# Shaping a three-helix minibinder against a DUF4864 protein

The target was a DUF4864 domain-containing protein from Pseudomonadota.

Target sequence: MRRAVCGLLLALLSFTTTAQVPAADAAAVRQVIEAQIDAFRKDDAARAFSYATAGIRTTFGTAENFMEMVRTQYAAVYRPRSVAFDAPIPLDDDALVQPVRLTDADGRAWIALYPMQRGADGVWRTNGCQLRRLGQET

The starting binder had 69 residues: NKKNKEKLKKLIKILMEIYKEDGESKLVKAVEIQLKDVDEEDDDEIIKIRIKELKAIIKYIKKEKKEEQ

Modelled complex:
Amino acid sequence: MRRAVCGLLLALLSFTTTAQVPAADAAAVRQVIEAQIDAFRKDDAARAFSYATAGIRTTFGTAENFMEMVRTQYAAVYRPRSVAFDAPIPLDDDALVQPVRLTDADGRAWIALYPMQRGADGVWRTNGCQLRRLGQET
Amino acid sequence: NKKNKEKLKKLIKILMEIYKEDGESKLVKAVEIQLKDVDEEDDDEIIKIRIKELKAIIKYIKKEKKEEQ
């Protein structure tokens, strides 16, 4: 068993340079994404749209346009068979990227990268989603 | 800011090339919409946060691609 003073110093520096998203923010972000997926499963376009930022809402104009884009272009997020949250990536106090591992109806694996923003009202909202299919599942 | 808009467009084009390499034609089209919207955004703070978001996303994807090797 090796005990190194250098290892302890590196651990302290790593702690300060690897600052985590506060647990309360991580929990709030997870709840928003879970609620939006629940709204997709219930075909509740108005509720799903309400979790998006003002910028996304302006881009799509209506909840119905938003839902149609998600259903047709982002099927893995629309009806995932499984959902697993990785550690969020901090950007600043009011912004982060949340990686979410999904499986779709065909068992294919995806990573969904959610930019998340906390508004002036203190509410976290989705600012889009970047999907990538993972190459090792069927 | 024109400089920040060009930086954001460059990042969006990198993401688009990743999707083209993956054969994800629907995702390429979704990213093309993002590219079009850059010139219509007048708020430089929105552009700056999108730059941060995309840098983190591209870094994540490149790390995942490296681990697939």

The site had two neighbouring surfaces. Target strands presented the hydrophobic I89, L91, V97 and L113, mainly to binder helix 3, with D92, R132 and R133 supplying charge. A helical region, including target I56, T59, F60 and M69, lay near binder helix 2.

All target–binder complexes were modelled, so every structure and binding outcome here is a prediction. Each candidate carried binder substitutions and was compared with the parent, the best design up to that point.

## 1. D22→N, R50→K and Y60→Q

This candidate was expected to be a far weaker binder, and it could not be placed reliably on the target. In the parent, D22 formed a salt bridge with target R132, R50 only grazed the surface, and Y60 lay against target I89, P99, I111 and L113. Glutamine plausibly covered that hydrophobic patch poorly, though the other substitutions may have contributed.

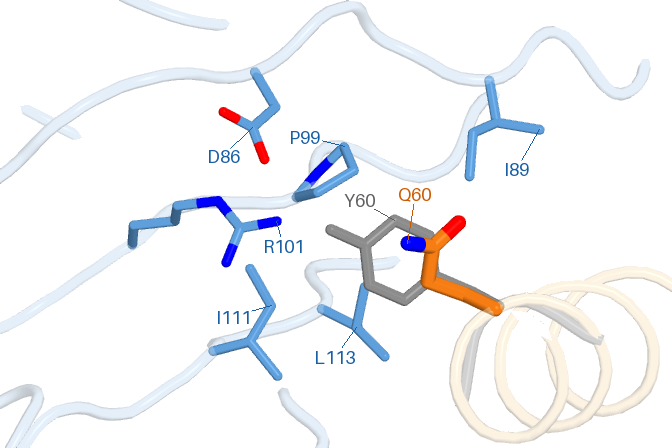
Y60→Q laid onto the parent's pose near target I89, P99, I111 and L113, with the old side chain gray, the new one orange and target residues blue. The close-ups each come from a single predicted structure, whose polar contacts are dashed; the text follows the consensus of the predictions, so the two can differ.

## 2. I57→V and E68→Y

The modelled interaction got much weaker. In helix 3, V57 kept contact with target L113 and Q130 but no longer reached V97. In the terminal loop, Y68 found no lasting partner, whereas glutamate had paired with target R132. Losing that charge pair was a possible cause.

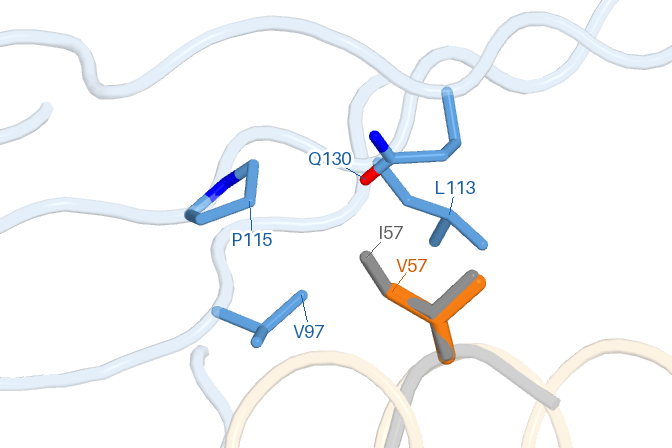
I57→V with target V97, L113, P115 and Q130.

## 3. K26→Y and E53→Q

The predicted effect was negative. Y26 rested on target Q73, as lysine had. Q53 still met target L91, P115 and N127, and traded a hydrogen bond to Q117 for one to the M116 backbone. Such modest changes did not clearly explain the result.

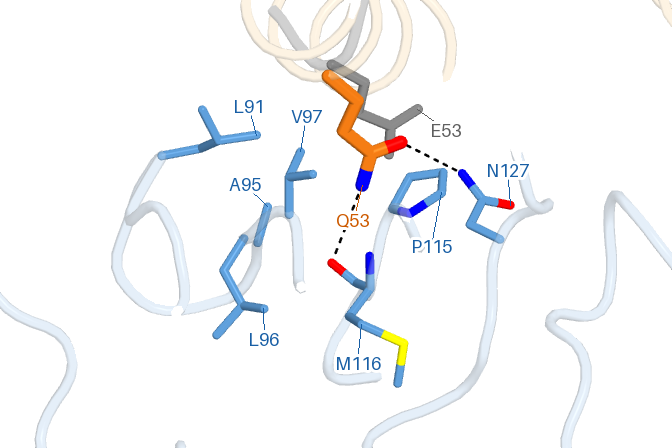
E53→Q with target L91, P115, M116 and N127.

## 4. Q34→F and E64→L

These substitutions were predicted to stabilize the complex. Q34 in helix 2 had only brushed target Q130, but phenylalanine packed against target I56. Position 64 remained peripheral, while binder L27 and R50 gained contacts with target Y74 and N127. New hydrophobic packing was a likely contributor, although neither substitution was tested alone. Both were carried into the new parent.

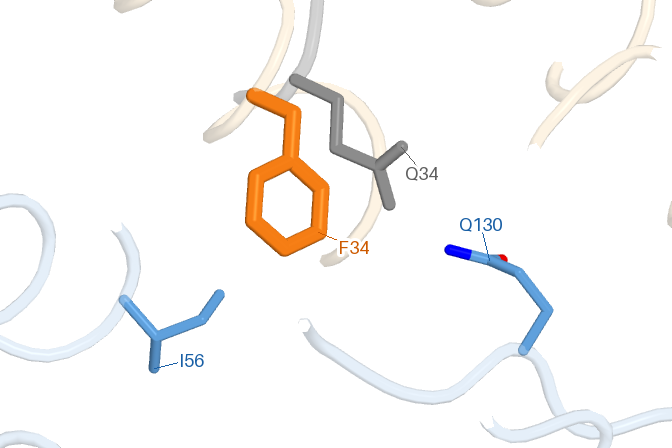
Q34→F with target I56 and Q130.

## 5. Y19→P and K65→R

The pair was predicted to destabilize the complex. Y19 had hydrogen-bonded to target Q130 and the L131 backbone, whereas proline made no steady contact. R65 left target R132 for the R133 backbone, and binder D22 and E68 both lost their salt bridges to R132. Proline lacks a backbone NH and may have distorted helix 1.

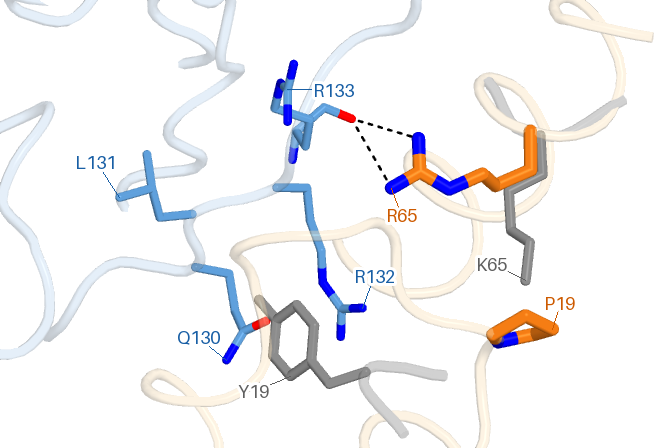
K65→R and Y19→P with target Q130, L131, R132 and R133.

## 6. A30→L and E68→W

A weaker binder was expected. L30 in helix 2 added target F60 and M69 to its contact with Y74, and W68 lay on target L134. However, the salt bridge from position 68 to target R132 disappeared again, as did packing by binder L27, R50 and K65. The larger side chains apparently did not repay those losses.

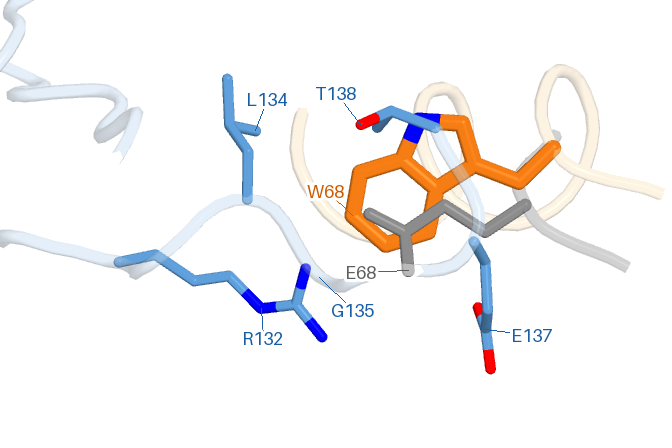
E68→W with target R132 and L134.

## 7. Y19→W, D37→L and K52→Y

The predicted effect was strongly negative. W19 stayed on target L131 without tyrosine's hydrogen bonds. L37 touched target T59 instead of hydrogen-bonding to it, and Y52 exchanged a salt bridge with target D92 for packing on L91. The contacts alone did not establish why the penalty was so large.

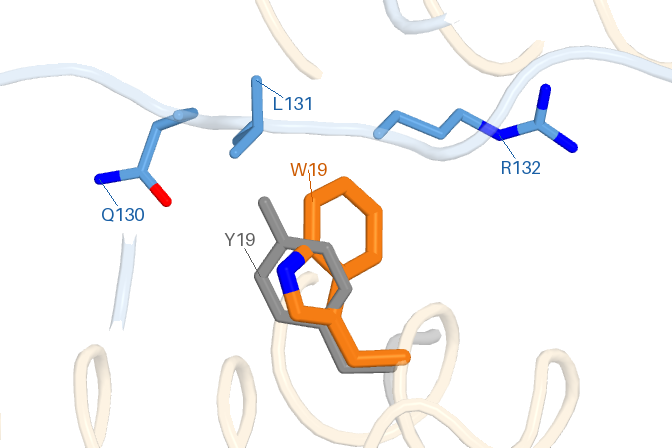
Y19→W with target Q130, L131 and R132.

## 8. V31→Q and I49→H

The modelled interaction stayed about the same. Q31 in helix 2 hydrogen-bonded to target Y74 and Q130, and H49 in helix 3 moved from target A95 to a hydrogen bond with Q117. Exposed polar groups already bond to water, which may explain why the new bonds brought no net benefit. The parent was retained.

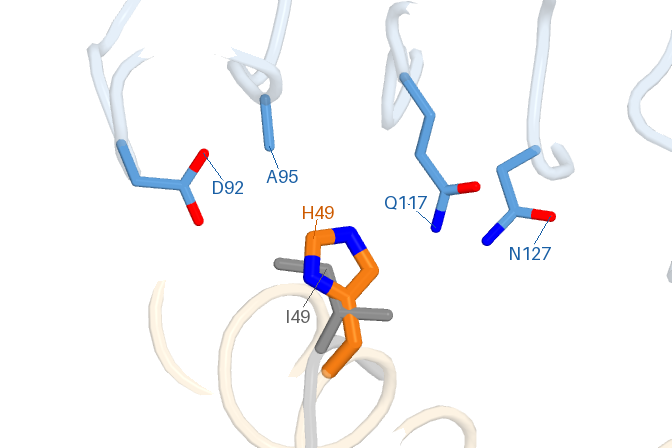
I49→H with target D92, A95, Q117 and N127.

## 9. I12→Y, V31→N and I33→F

This candidate was expected to be a stronger binder. Isoleucine 33 had hardly reached target T59 and F60, whereas phenylalanine packed on both and on M69. N31 gained a hydrogen bond to target Q130, and position 12 stayed off the interface. A second aromatic ring against the target's helices was an appealing explanation. All three substitutions passed to the new parent.

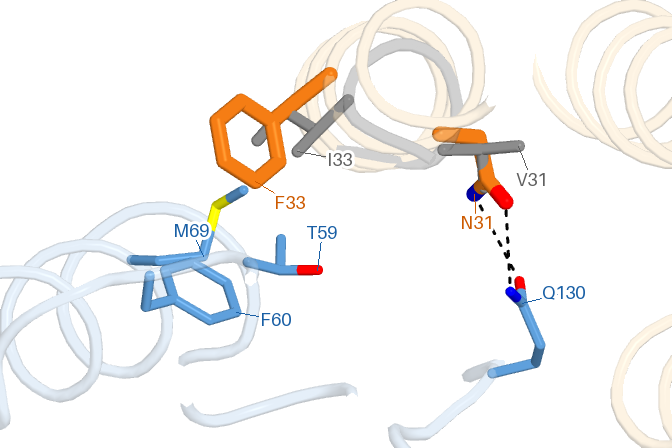
I33→F and V31→N with target T59, F60, M69 and Q130.

## 10. N31→A and E40→K

The predicted effect was neutral. Alanine gave up the hydrogen bond to target Q130, binder Y19 lost its packing on target L131, and neither residue at position 40 engaged the target. The N31 bond thus seemed dispensable, pointing toward F33 as the likelier source of the preceding gain.

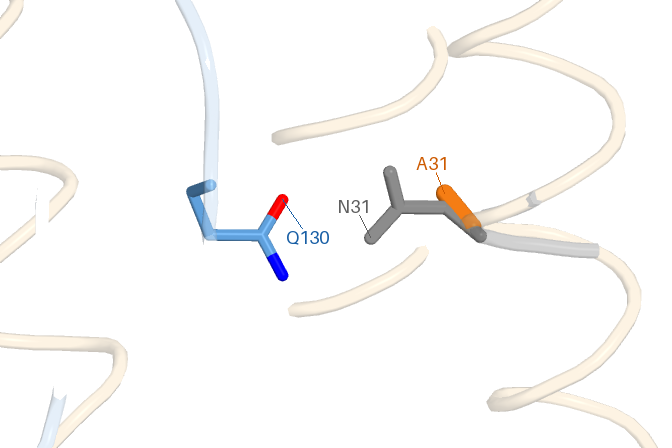
N31→A with target Q130.

## 11. F34→N, I49→E and E68→V

Here the modelled interaction got weaker. N34 abandoned the ring's packing on target I56, T59 and F60. E49 replaced contacts with target A95 and Q117 by a negative charge near D92, and V68 could not pair with target R132. Each change offered a credible cause.

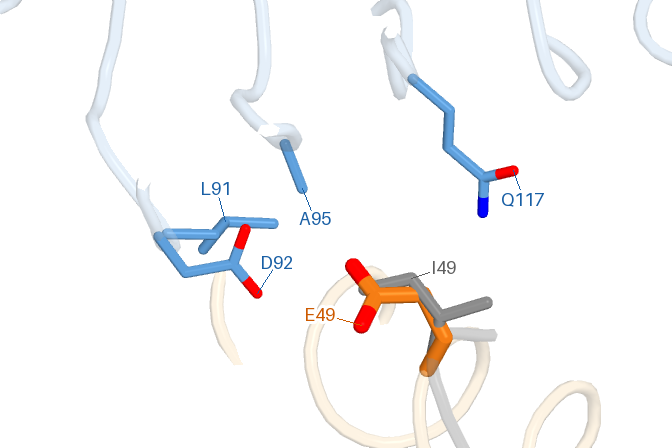
I49→E with target L91, D92, A95 and Q117.

## 12. K52→L and I57→A

These substitutions were predicted to leave stability essentially unchanged. L52 lost the salt bridge to target D92 and barely reached L91. A57 kept only target Q130, releasing V97, L113 and P115, while binder L64 gained contact with target I111. Tolerance of alanine suggested that E68→Y, more than I57→V, had hurt candidate 2.

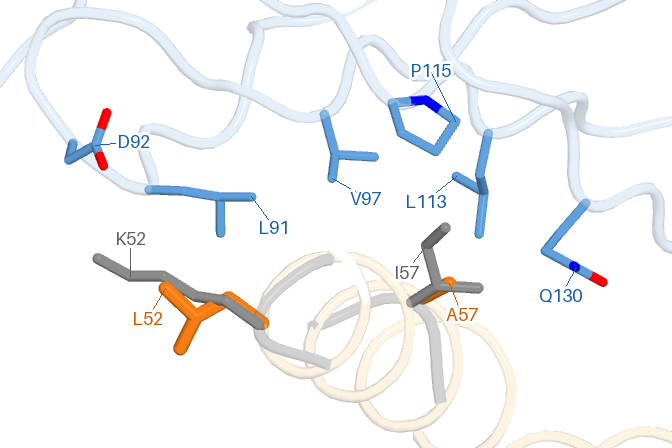
I57→A and K52→L with target L91, D92, V97, L113, P115 and Q130.

## 13. D37→Q and I49→L

The candidate was expected to bind about as well as the parent. Q37 lost the hydrogen bond to target T59, and L49 kept target Q117 but not A95. Neither lost contact appeared essential.

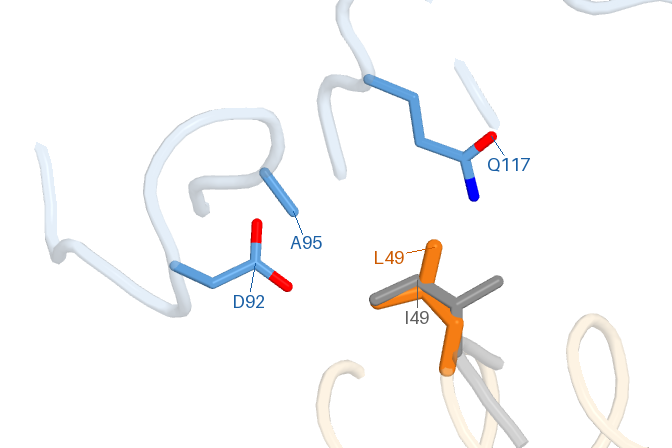
I49→L with target D92, A95 and Q117.

## 14. A56→Y and I61→L

No appreciable change was predicted. In helix 3, Y56 spread over target I89, L91 and V97, far beyond alanine's reach, and L61 preserved contacts with target L113 and R132. The contacts did not reveal why the extra packing went unrewarded.

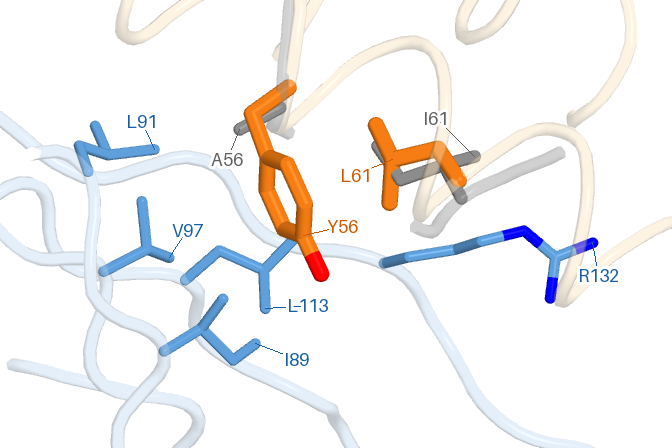
I61→L and A56→Y with target I89, L91, V97, L113 and R132.

## 15. E24→Q, K52→Y and E53→N

The modelled interaction held steady. Q24, in the first loop, kept target W110 but lost the salt bridge to R133. Y52 replaced its bridge to target D92 with a hydrogen bond to the L91 backbone. N53 retained target P115 and N127 but released L91 and Q117, while binder R50 shifted from target N127 to G55 and T59. These polar contacts seemed exchangeable.

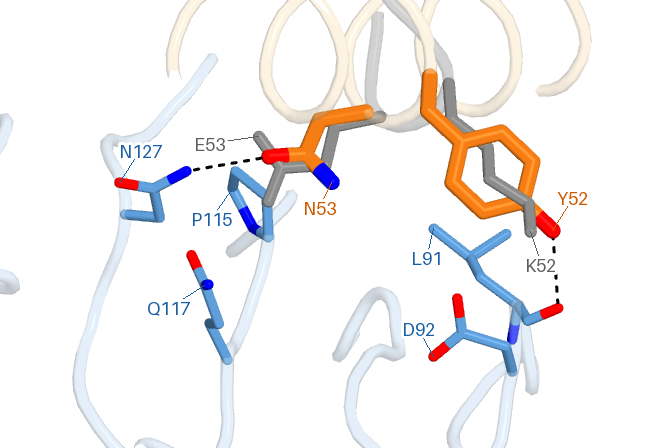
E53→N and K52→Y with target L91, D92, P115, Q117 and N127.

## 16. E24→W and Y60→K

Severe destabilization of the complex was predicted, with no dependable binding pose. E24 had met target W110 and R133, and Y60 had covered target I89, P99 and L113. Since position 24 had just tolerated losing its charge, suspicion fell on placing lysine over a hydrophobic patch, although tryptophan's bulk could not be excluded.

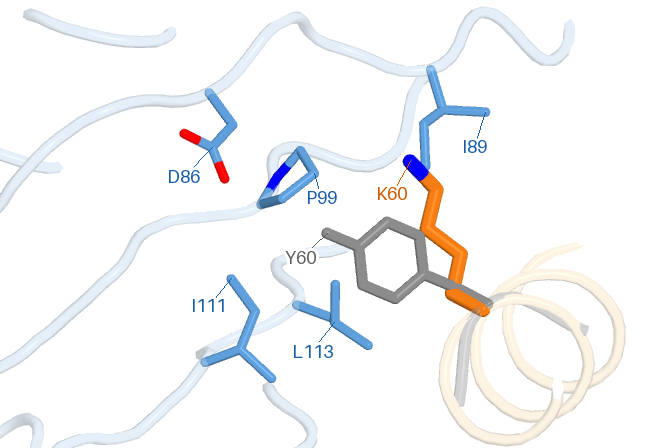
Y60→K laid onto the parent's pose near target D86, I89, P99, I111 and L113.

## 17. F34→H, R50→Q and K52→W

A much weaker binder was expected, and its placement was again uncertain. The parent's F34 had packed on target I56, T59 and F60, R50 had bonded to the target N127 backbone, and K52 had paired with target D92. Histidine's more polar ring may have suited the helical patch poorly, but its effect was not isolated.

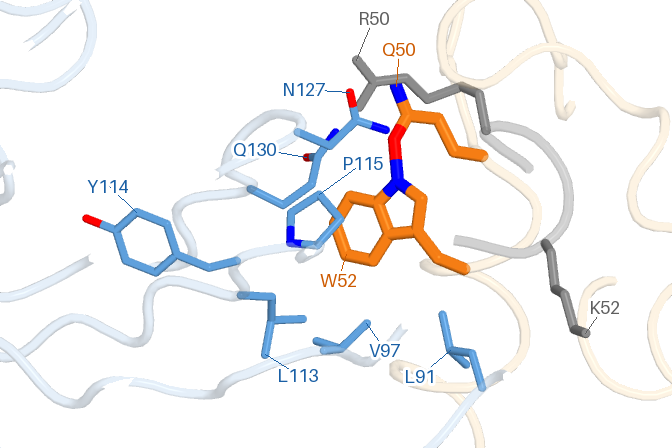
K52→W and R50→Q with target L91, V97, L113, P115, N127 and Q130.

## 18. K29→E, L54→Y and I57→F

The predicted effect was negative. E29 and Y54 lost already marginal contacts with target Q73 and Q130, while F57 met the same residues as isoleucine. Binder N31 gained contacts, but L15 and Y19 lost theirs with target Q130 and L131, respectively. Added bulk in helix 3 may have nudged helix 1 away.

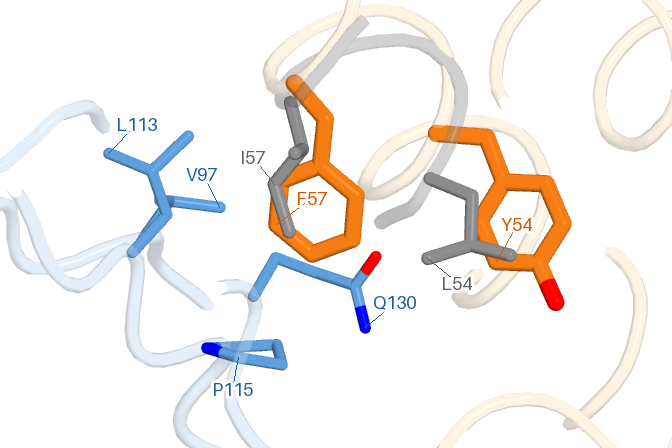
I57→F and L54→Y with target V97, L113, P115 and Q130.

## 19. Y19→D and D37→S

The modelled interaction was about as strong as before. D19 lost tyrosine's hydrogen bonds and only skimmed target L131, and S37 lost the bond to target T59. The earlier penalties with proline or tryptophan at 19 therefore probably reflected their shapes or the accompanying substitutions, more than missing hydrogen bonds.

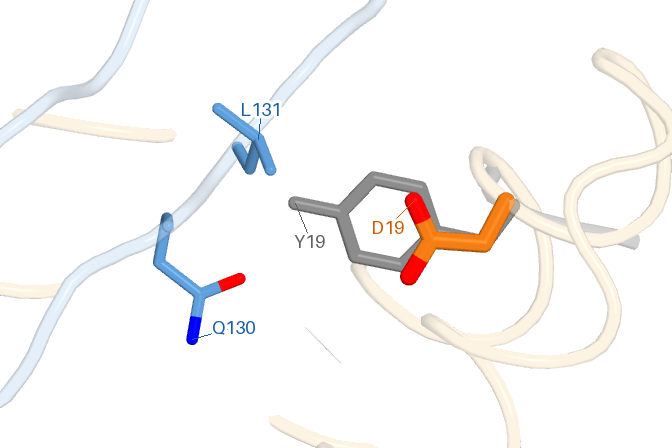
Y19→D with target Q130 and L131.

## What this target wants from a binder

Candidate 9 was best overall, combining I12→Y, V31→N, I33→F, Q34→F and E64→L. It had a confidently modelled interface and was expected to be a stronger binder than the starting design.

Final sequence: NKKNKEKLKKLYKILMEIYKEDGESKLVKANEFFLKDVDEEDDDEIIKIRIKELKAIIKYIKKLKKEEQ

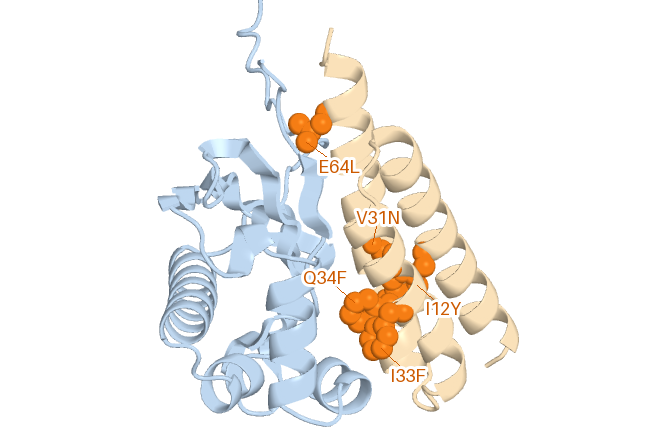
The final complex, with the target pale blue, the binder pale orange and side chains that differ from the start as orange spheres.

The predictions favored aromatic, hydrophobic side chains on both surfaces: binder F33 and F34 against target I56, T59, F60 and M69, and binder Y60 against target I89, P99 and L113. They also favored an acidic residue at binder position 68, facing target R132. Every candidate that replaced F34, Y60 or E68 fared worse, though always alongside other substitutions.

Binder positions 31, 37, 49 and 52 accepted several side chains, position 57 accepted alanine, and extra hydrogen bonds or packing did not guarantee a gain. The predictions argued against polar replacements at 34 and 60 and against removing the charge at 68. More tentatively, they disfavored proline in helix 1, an acid near target D92, and added bulk at binder positions 54 and 57.